The target is the UPF0145 protein Tlet_1264 from Pseudothermotoga lettingae: MVLATTEQIAGYEIIETLGIVLGNTVHSKHLGKDIAAAFKTLAGGEIRSYTELLTEARNIAIQRMIAEAEKLGADAIVGIKFGSSSVMQSAAEVLAYGTAVKIKKI

The starting binder is a nanobody, numbered sequentially along its chain: EVQLVESGGGLVQPGRSLTLSCAASGFTSSYDIMGWYRQAPGKQRELVALILDSDIYYADSVKGRFTISRDNAKNSIYLQMNSLRPEDTALYYCAKKTVDIGGDRIILYDYWGQGTQVTVSS

Predicted complex (target, then binder):
């Protein structure tokens, strides 16, 4: 499956629009503490940065979007956008969305 | 590199059952997309079942007869196929789809097994 933030894919023609696909993840302020505690050992534990944890949350959102596109039989997702919002004081949403399409090589 | 190995295919009579297995080598996450696809001769490959974390999807043609499951400890997925029909005859593929963010890029990786043949006939 091809992913693009552009509305077109070079060398391909969009032959069918299948619909909007979206994936999201809600993460809590405690996600980093829980993961850090699991890896934090004096004998060789690893402490992850907040950047790594947010990257994982975004990857989950992208994976959920791709799964929706697979259910539709899509060849590609175009016009991909990313978003985030505060849901509650202790939680935030990360989302990815786009248009699932079928494509044909020109 | 991730490798996927399918097993459990064979020749069975209509109405019988088979269990397919797919073992993944390398690192996997419950947030990786894993699934079963099939391709009958002269047909396009089609999605049979998909699993992502706790989200499970079945194609309408197999709903109620097939069950996908995952054992994260063994890095494996399974397809229980009940009430098999001649129309289920196909090469069955295990697939894994994952996103890797390396540096400033988002890279989608598509991994496929070599397939296991399921033949349903009298």
């Amino acid at each position: 499956m091809v992913l693009a933030t552009t509305e077109q894919i070079a060398g391909y023609e969009i032959i069918e629009t299948l619909g909007i696909v979206l994936g999201n993840t809600v993460h809590s302020k405690h996600l980093g503490k829980d993961i850090a505690a699991a890896f934090k050992t004096l004998a060789g534990g690893e402490i992850r940065s907040y950047t790594e944890l947010l990257t994982e949350a975004r990857n989950i959102a992208i994976q959920r979007m791709i799964a929706e596109a697979e259910k539709l039989g899509a060849d590609a997702i175009v016009g991909i956008k990313f978003g985030s919002s505060s849901v509650m004081q202790s939680a935030a949403e990360v989302l990815a969305y786009g248009t699932a399409v079928k494509i044909k090589k020109i | 590199e991730v490798q996927l190995v399918e097993s459990g295919g064979g020749l069975v009579q209509p109405g019988r059952s088979l269990t397919l297995s797919c073992a993944a080598s390398g690192f996997t996450s419950s947030y990786d997309i894993m699934g079963w696809y099939r391709q009958a001769p002269g047909k396009q490959r089609e999605l049979v079942a998909l699993i992502l974390d706790s989200d499970i999807y079945y194609a309408d043609s197999v709903k109620g007869r097939f069950t996908i499951s995952r054992d994260n400890a063994k890095n494996s997925i399974y397809l229980q196929m009940n009430s098999l029909r001649p129309e289920d005859t196909a090469l069955y593929y295990c697939a894994k789809k994952t996103v890797d963010i390396g540096g400033d890029r988002i890279i989608l990786y598509d991994y496929w097994g070599q397939g296991t043949q399921v033949t349903v006939s009298s």

All structures and outcomes here are computed predictions, not measurements, and real binding may differ.

What happens with I33T, L52V and G102S together, when the binder's Ile33 rests against target Gln63, Ile66 and Ala67, its Leu52 meets target Gln63 and Arg64, and its Gly102 has no lasting contact? Predicted binding is weaker, so the starting sequence remains the working design. Thr33 hydrogen-bonds to Gln63 but leaves Ile66 and Ala67, while Val52 keeps the same partners and Ser102 stays free. Lost hydrophobic packing at position 33 is a plausible cause, though the changes cannot be separated.

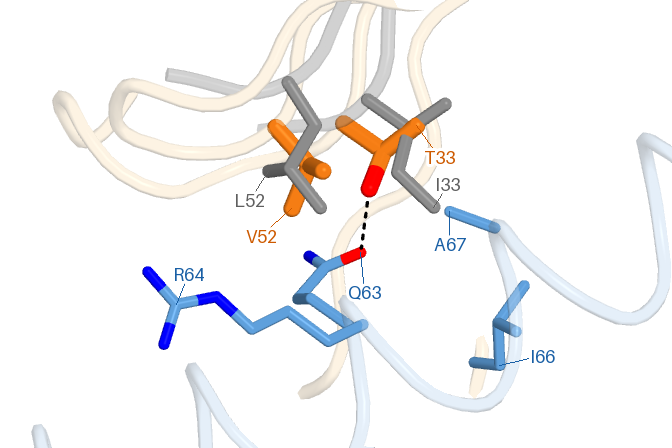
L52V and I33T near target Gln63, Arg64, Ile66 and Ala67, with old side chains gray, new ones orange and target residues blue. Dashes in these pictures mark polar contacts in a single prediction; the text goes by what most predictions agree on, which may be fewer bonds.

How about D110E, which lengthens a CDR3 aspartate that only grazes target Met1? Predicted binding is improved, and the change is kept. Glu110 hydrogen-bonds to the backbone of Met1, and the binder's Leu50 and Val99 gain contacts too. The extra reach appears to outweigh sitting near the like charge of target Glu70.

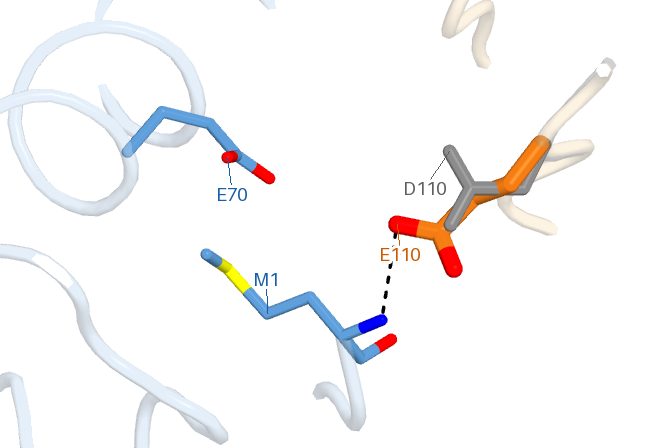
D110E beside target Met1 and Glu70.

What does Y31S do to a CDR1 residue that leans on target Ile60 and hydrogen-bonds through its backbone to target Gln63? It reduces predicted binding and is dropped. Ser31 keeps the backbone bond but loses Ile60, suggesting that the ring's packing helps. A salt bridge from binder Asp55 to target Lys71 also disappears.

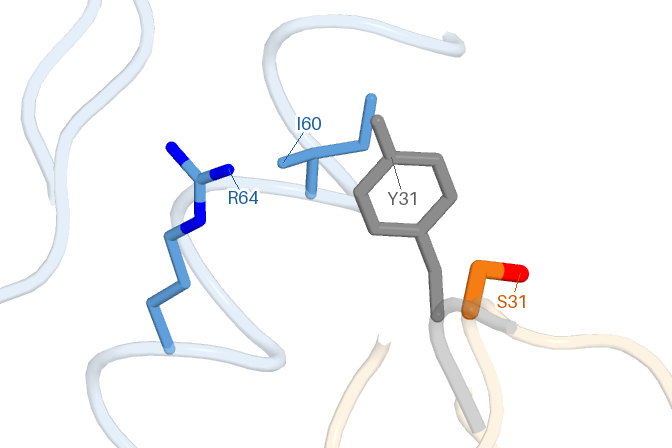
Y31S beside target Ile60 and Arg64.

What if E110W puts a bulky ring in place of the glutamate bonded to target Met1? Predicted binding is far weaker, and Glu110 stays. The mutant has no reliable placement on the target, so its contacts cannot explain the loss.

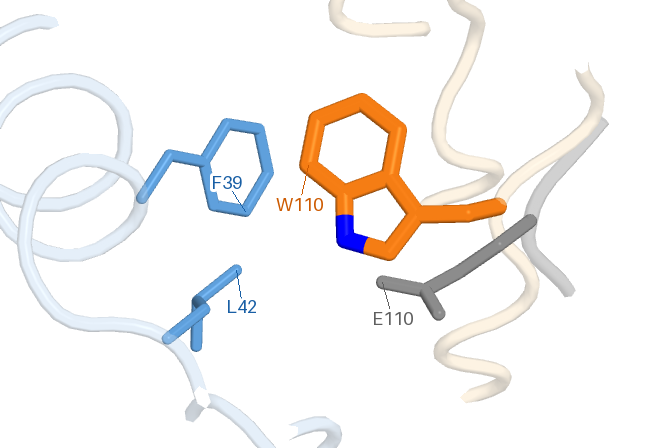
E110W with target Phe39 and Leu42, the old binder overlaid on the new pose.

How do S30R, L52V and T98S fare, given that binder Ser30 has no stable partner, Leu52 lies against target Gln63 and Arg64, and binder Thr98 brushes that same glutamine? Predicted binding is reduced, and none is kept. Arg30 and Ser98 behave like their predecessors, but Val52 now merely skims target Ala67. Valine may be too short to pack dependably here, although it is not tested alone.

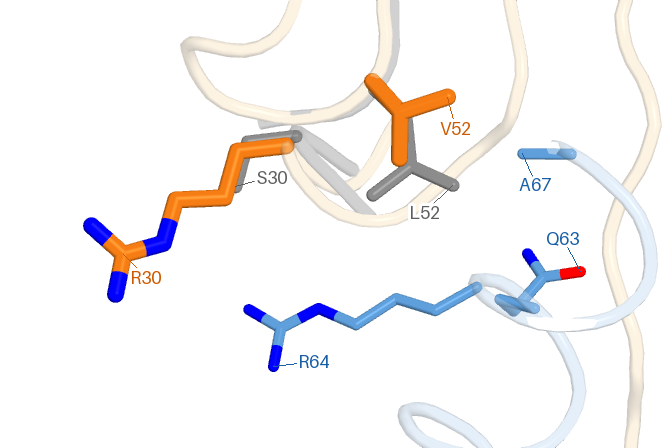
L52V and S30R with target Gln63, Arg64 and Ala67.

What follows from I33K, Y57E and T98Q, which alter the binder's packing against target Gln63, Ile66 and Ala67, its contact with target Lys71, and a light touch on Gln63, respectively? Predicted binding is greatly reduced, and the mutant is discarded. No trustworthy arrangement of the complex emerges. A lysine on a hydrophobic patch could be costly, but any of the changes might be responsible.

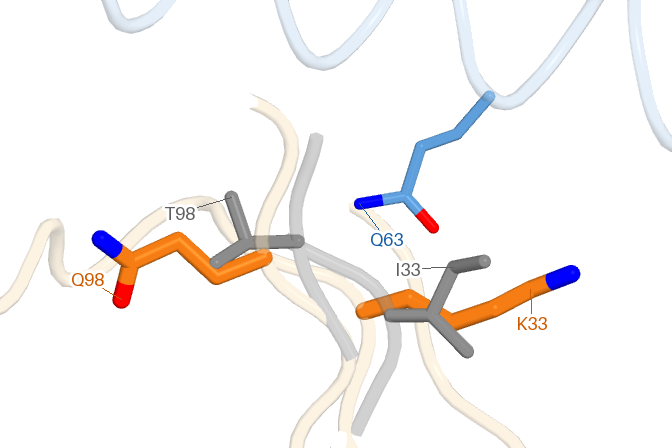
I33K and T98Q with target Gln63, the old binder overlaid on the new pose.

What about S30R, L52I and S54T, where neither serine has a steady contact and Leu52 sits against target Gln63 and Arg64? Predicted binding is stronger, and all three join the working design. Ile52 keeps both partners and adds target Ala67, while Arg30 and Thr54 remain unengaged. A better fit for isoleucine is a reasonable guess, but the gain belongs to the set.

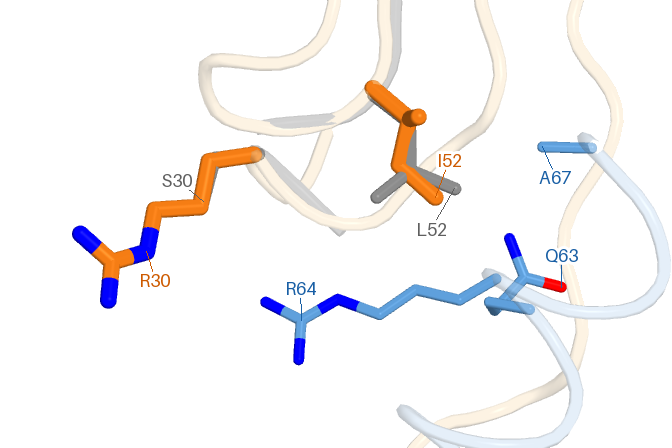
L52I and S30R with target Gln63, Arg64 and Ala67.

Does it matter if L108Q makes a polar residue of the CDR3 leucine touching target Met1 and Ile66? Predicted binding is essentially unchanged, and Leu108 stays. Gln108 hydrogen-bonds to the backbone of Met1 and meets target Leu3, perhaps offsetting the lost contact with Ile66.

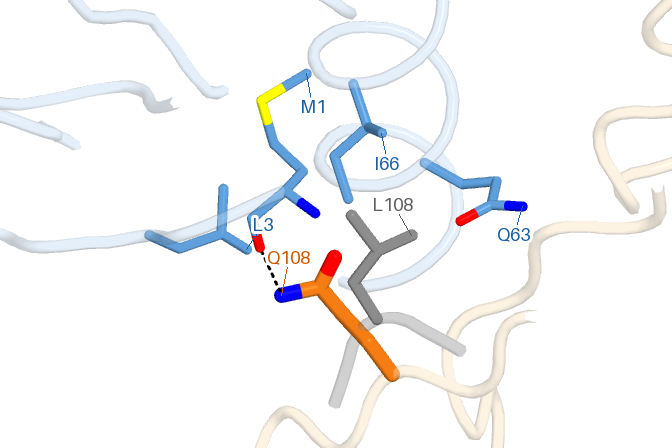
L108Q among target Met1, Leu3, Gln63 and Ile66.

What comes of I101S, at a CDR3 isoleucine that contacts target Glu56 and Asn59 and bonds to the latter through its backbone? Predicted binding is slightly improved, and the serine is adopted. Ser101 nestles against target Arg58, and both its side chain and its backbone hydrogen-bond to Arg58 and Asn59. A small hydroxyl group seems to suit this polar stretch of helix.

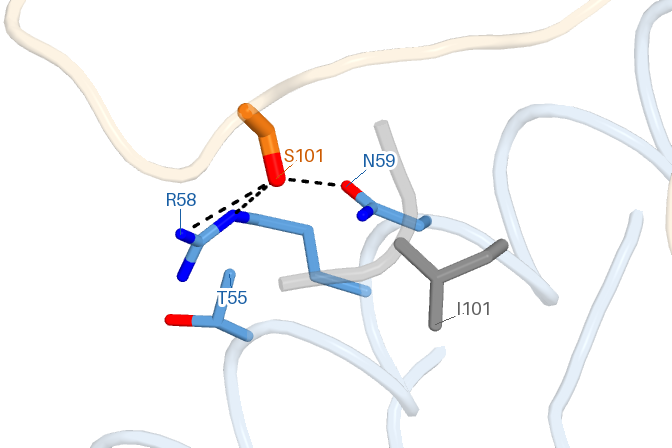
I101S with target Thr55, Arg58 and Asn59, the old binder overlaid on the new pose.

What is the effect of I33T, I52V and I56T, when binder Ile33 and Ile52 between them cover target Gln63, Arg64, Ile66 and Ala67, and binder Ile56 has no regular contact? Predicted binding is much weaker, so the isoleucines remain. Thr33 and Val52 hardly reach the helix, Thr56 stays free, and the binder's Leu47 and Leu50 lose their packing. Shrinking two central side chains together probably loosens the whole patch.

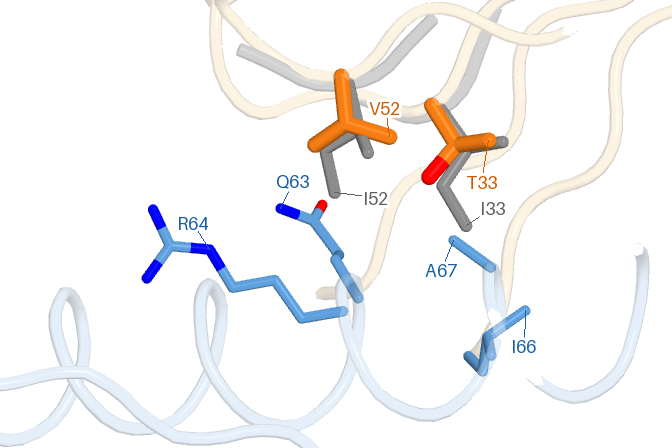
I33T and I52V facing target Gln63, Arg64, Ile66 and Ala67.

How does S101V compare with the serine and its hydrogen bonds to target Arg58 and Asn59? Predicted binding is slightly weaker, and Ser101 is retained. Valine has no hydroxyl and only brushes Asn59, which fits a modest contribution from those bonds.

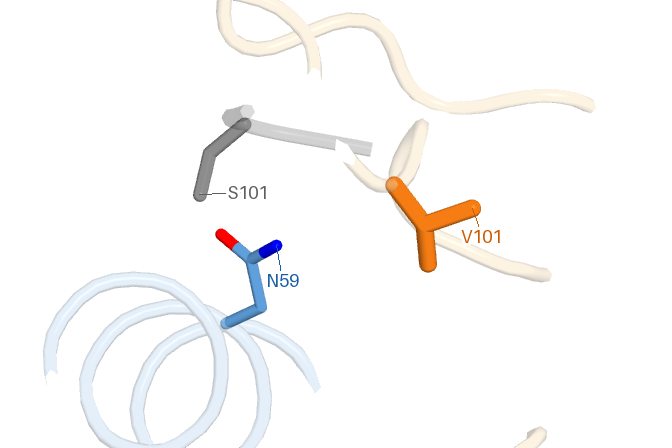
S101V with target Asn59, the old binder overlaid on the new pose.

And S101Y, which moves the hydroxyl that bonds to target Arg58 and Asn59 onto a large ring? This mutant has reduced predicted binding and is set aside. Tyr101 lies against target Thr55 and Asn59 and hydrogen-bonds to the latter, but loses Arg58. It is probably too long to reproduce serine's close fit.

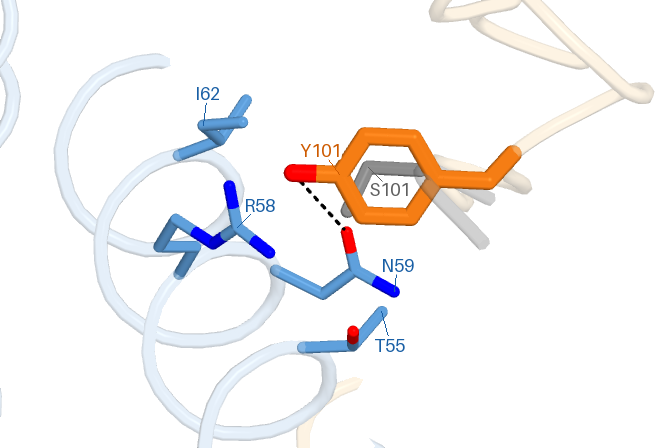
S101Y among target Thr55, Arg58, Asn59 and Ile62.

What happens when I33T, S101I and G102E replace, in turn, the isoleucine on target Gln63, Ile66 and Ala67, the serine bonded to target Arg58 and Asn59, and a glycine skimming target Thr55 and Arg58? Predicted binding is sharply reduced, and the working design stands. Thr33 makes only faint contact, Ile101 touches Thr55 without the hydrogen bonds, and Glu102 finds no partner. Losses at separate sites may be adding up.

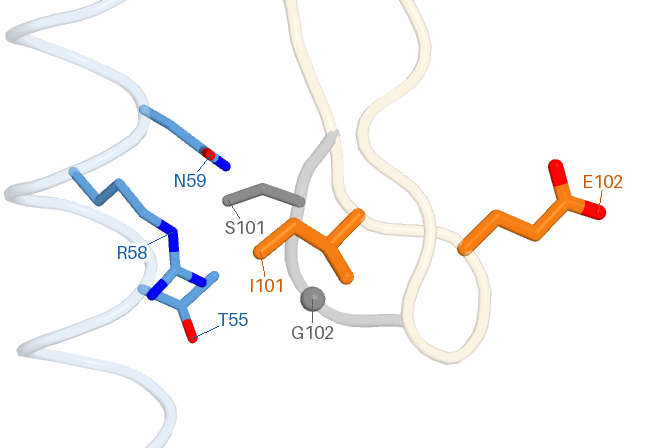
S101I and G102E with target Thr55, Arg58 and Asn59.

What does D32N do by neutralizing a CDR1 aspartate at the fringe of target Gln63? It leaves predicted binding weaker, so Asp32 stays. Asn32 is just as peripheral, but binder Tyr31 loses its backbone bond to Gln63, and binder Asp53 its salt bridge to target Arg64. The aspartate may help indirectly, by positioning the loops.

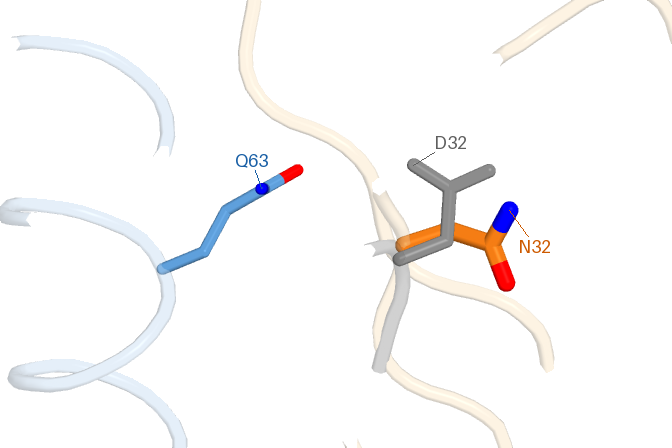
D32N beside target Gln63.

How do Y31S, D53Q and Y57W play out, replacing a ring on target Ile60, a salt bridge to target Arg64 and a ring on target Lys71? Predicted binding is about the same, and they are not carried forward. Ser31 touches Ile60 this time, Gln53 hydrogen-bonds to Arg64, and Trp57 rests on Lys71. Keeping each partner may explain the tie, and the earlier cost of Y31S may be offset or depend on context.

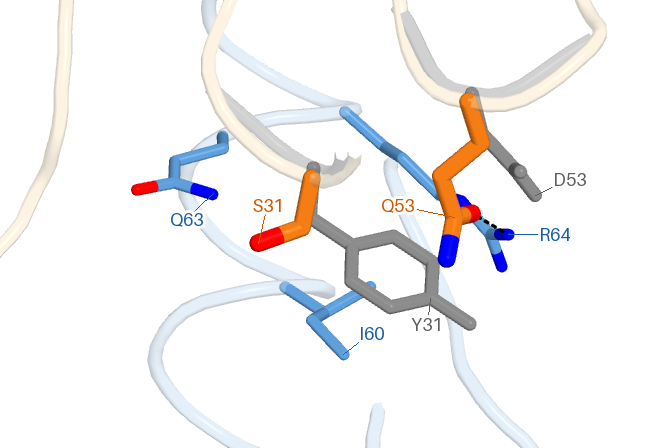
Y31S and D53Q with target Ile60, Gln63 and Arg64.

What if G102Q gives a side chain to the glycine lightly touching target Thr55 and Arg58? Predicted binding is practically unchanged, and Gly102 remains. Gln102 only grazes target Glu52, suggesting that this position lies at the rim of the interface.

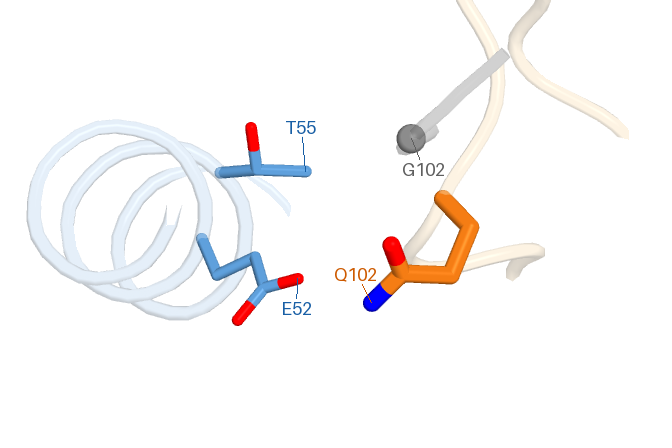
G102Q near target Glu52 and Thr55.

What results from I33T, I52V and S101V, which swap the isoleucines covering target Gln63, Arg64, Ile66 and Ala67 and the serine bonded to target Arg58 and Asn59? Predicted binding is far weaker, and the mutant is dropped. Thr33 scarcely meets the helix, Val52 contacts only Ala67, and Val101 touches Asn59 without hydrogen bonds. Since S101V alone costs little, the smaller residues at 33 and 52 probably account for much of the loss.

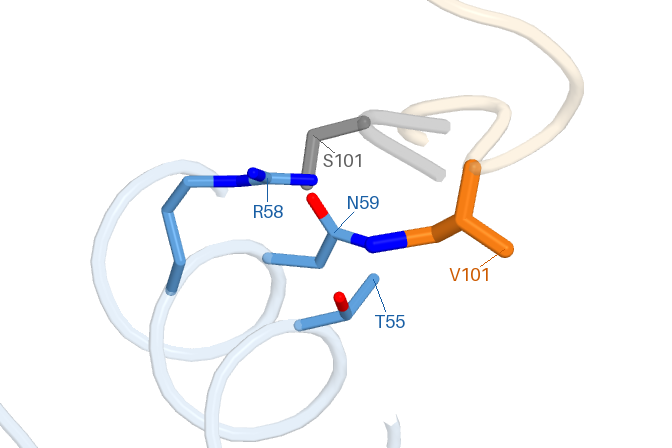
S101V with target Thr55, Arg58 and Asn59.

The best design overall carries S30R, L52I, S54T, I101S and D110E, with a confidently modelled interface and far stronger predicted binding than the start: EVQLVESGGGLVQPGRSLTLSCAASGFTSRYDIMGWYRQAPGKQRELVALIIDTDIYYADSVKGRFTISRDNAKNSIYLQMNSLRPEDTALYYCAKKTVDSGGDRIILYEYWGQGTQVTVSS

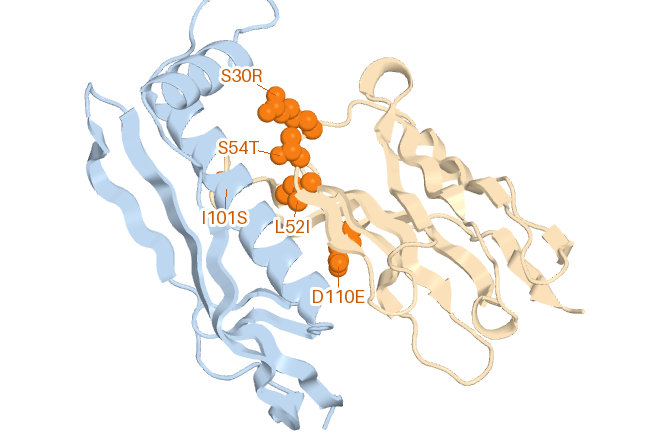
The final complex, with the target pale blue, the binder pale orange and side chains that differ from the start as orange spheres.

The predictions favor a binder that covers the target helix from Arg58 to Lys71 with a hydrophobic center and polar edges. In the center, binder Ile33 and Ile52 cover target Gln63, Arg64, Ile66 and Ala67. The binder's Tyr31, Leu47, Leu50, Tyr57, Val99, Ile106 and Leu108 extend that packing, with glutamine tolerated at 108.

At the edges, the predictions prefer a small hydrogen-bonding serine at binder position 101 for target Arg58 and Asn59, and a glutamate at 110 long enough to reach target Met1. Binder Asp53, Asp55 and Lys97 pair with target Arg64, Lys71 and Glu70, respectively, though none of these binder residues is tested alone.

The predictions disfavor large rings at binder positions 101 and 110, asparagine at 32, and serine at 31 on its own. They also disfavor every tested combination that puts threonine or lysine at 33 or valine at 52, so those central side chains are best left large and hydrophobic.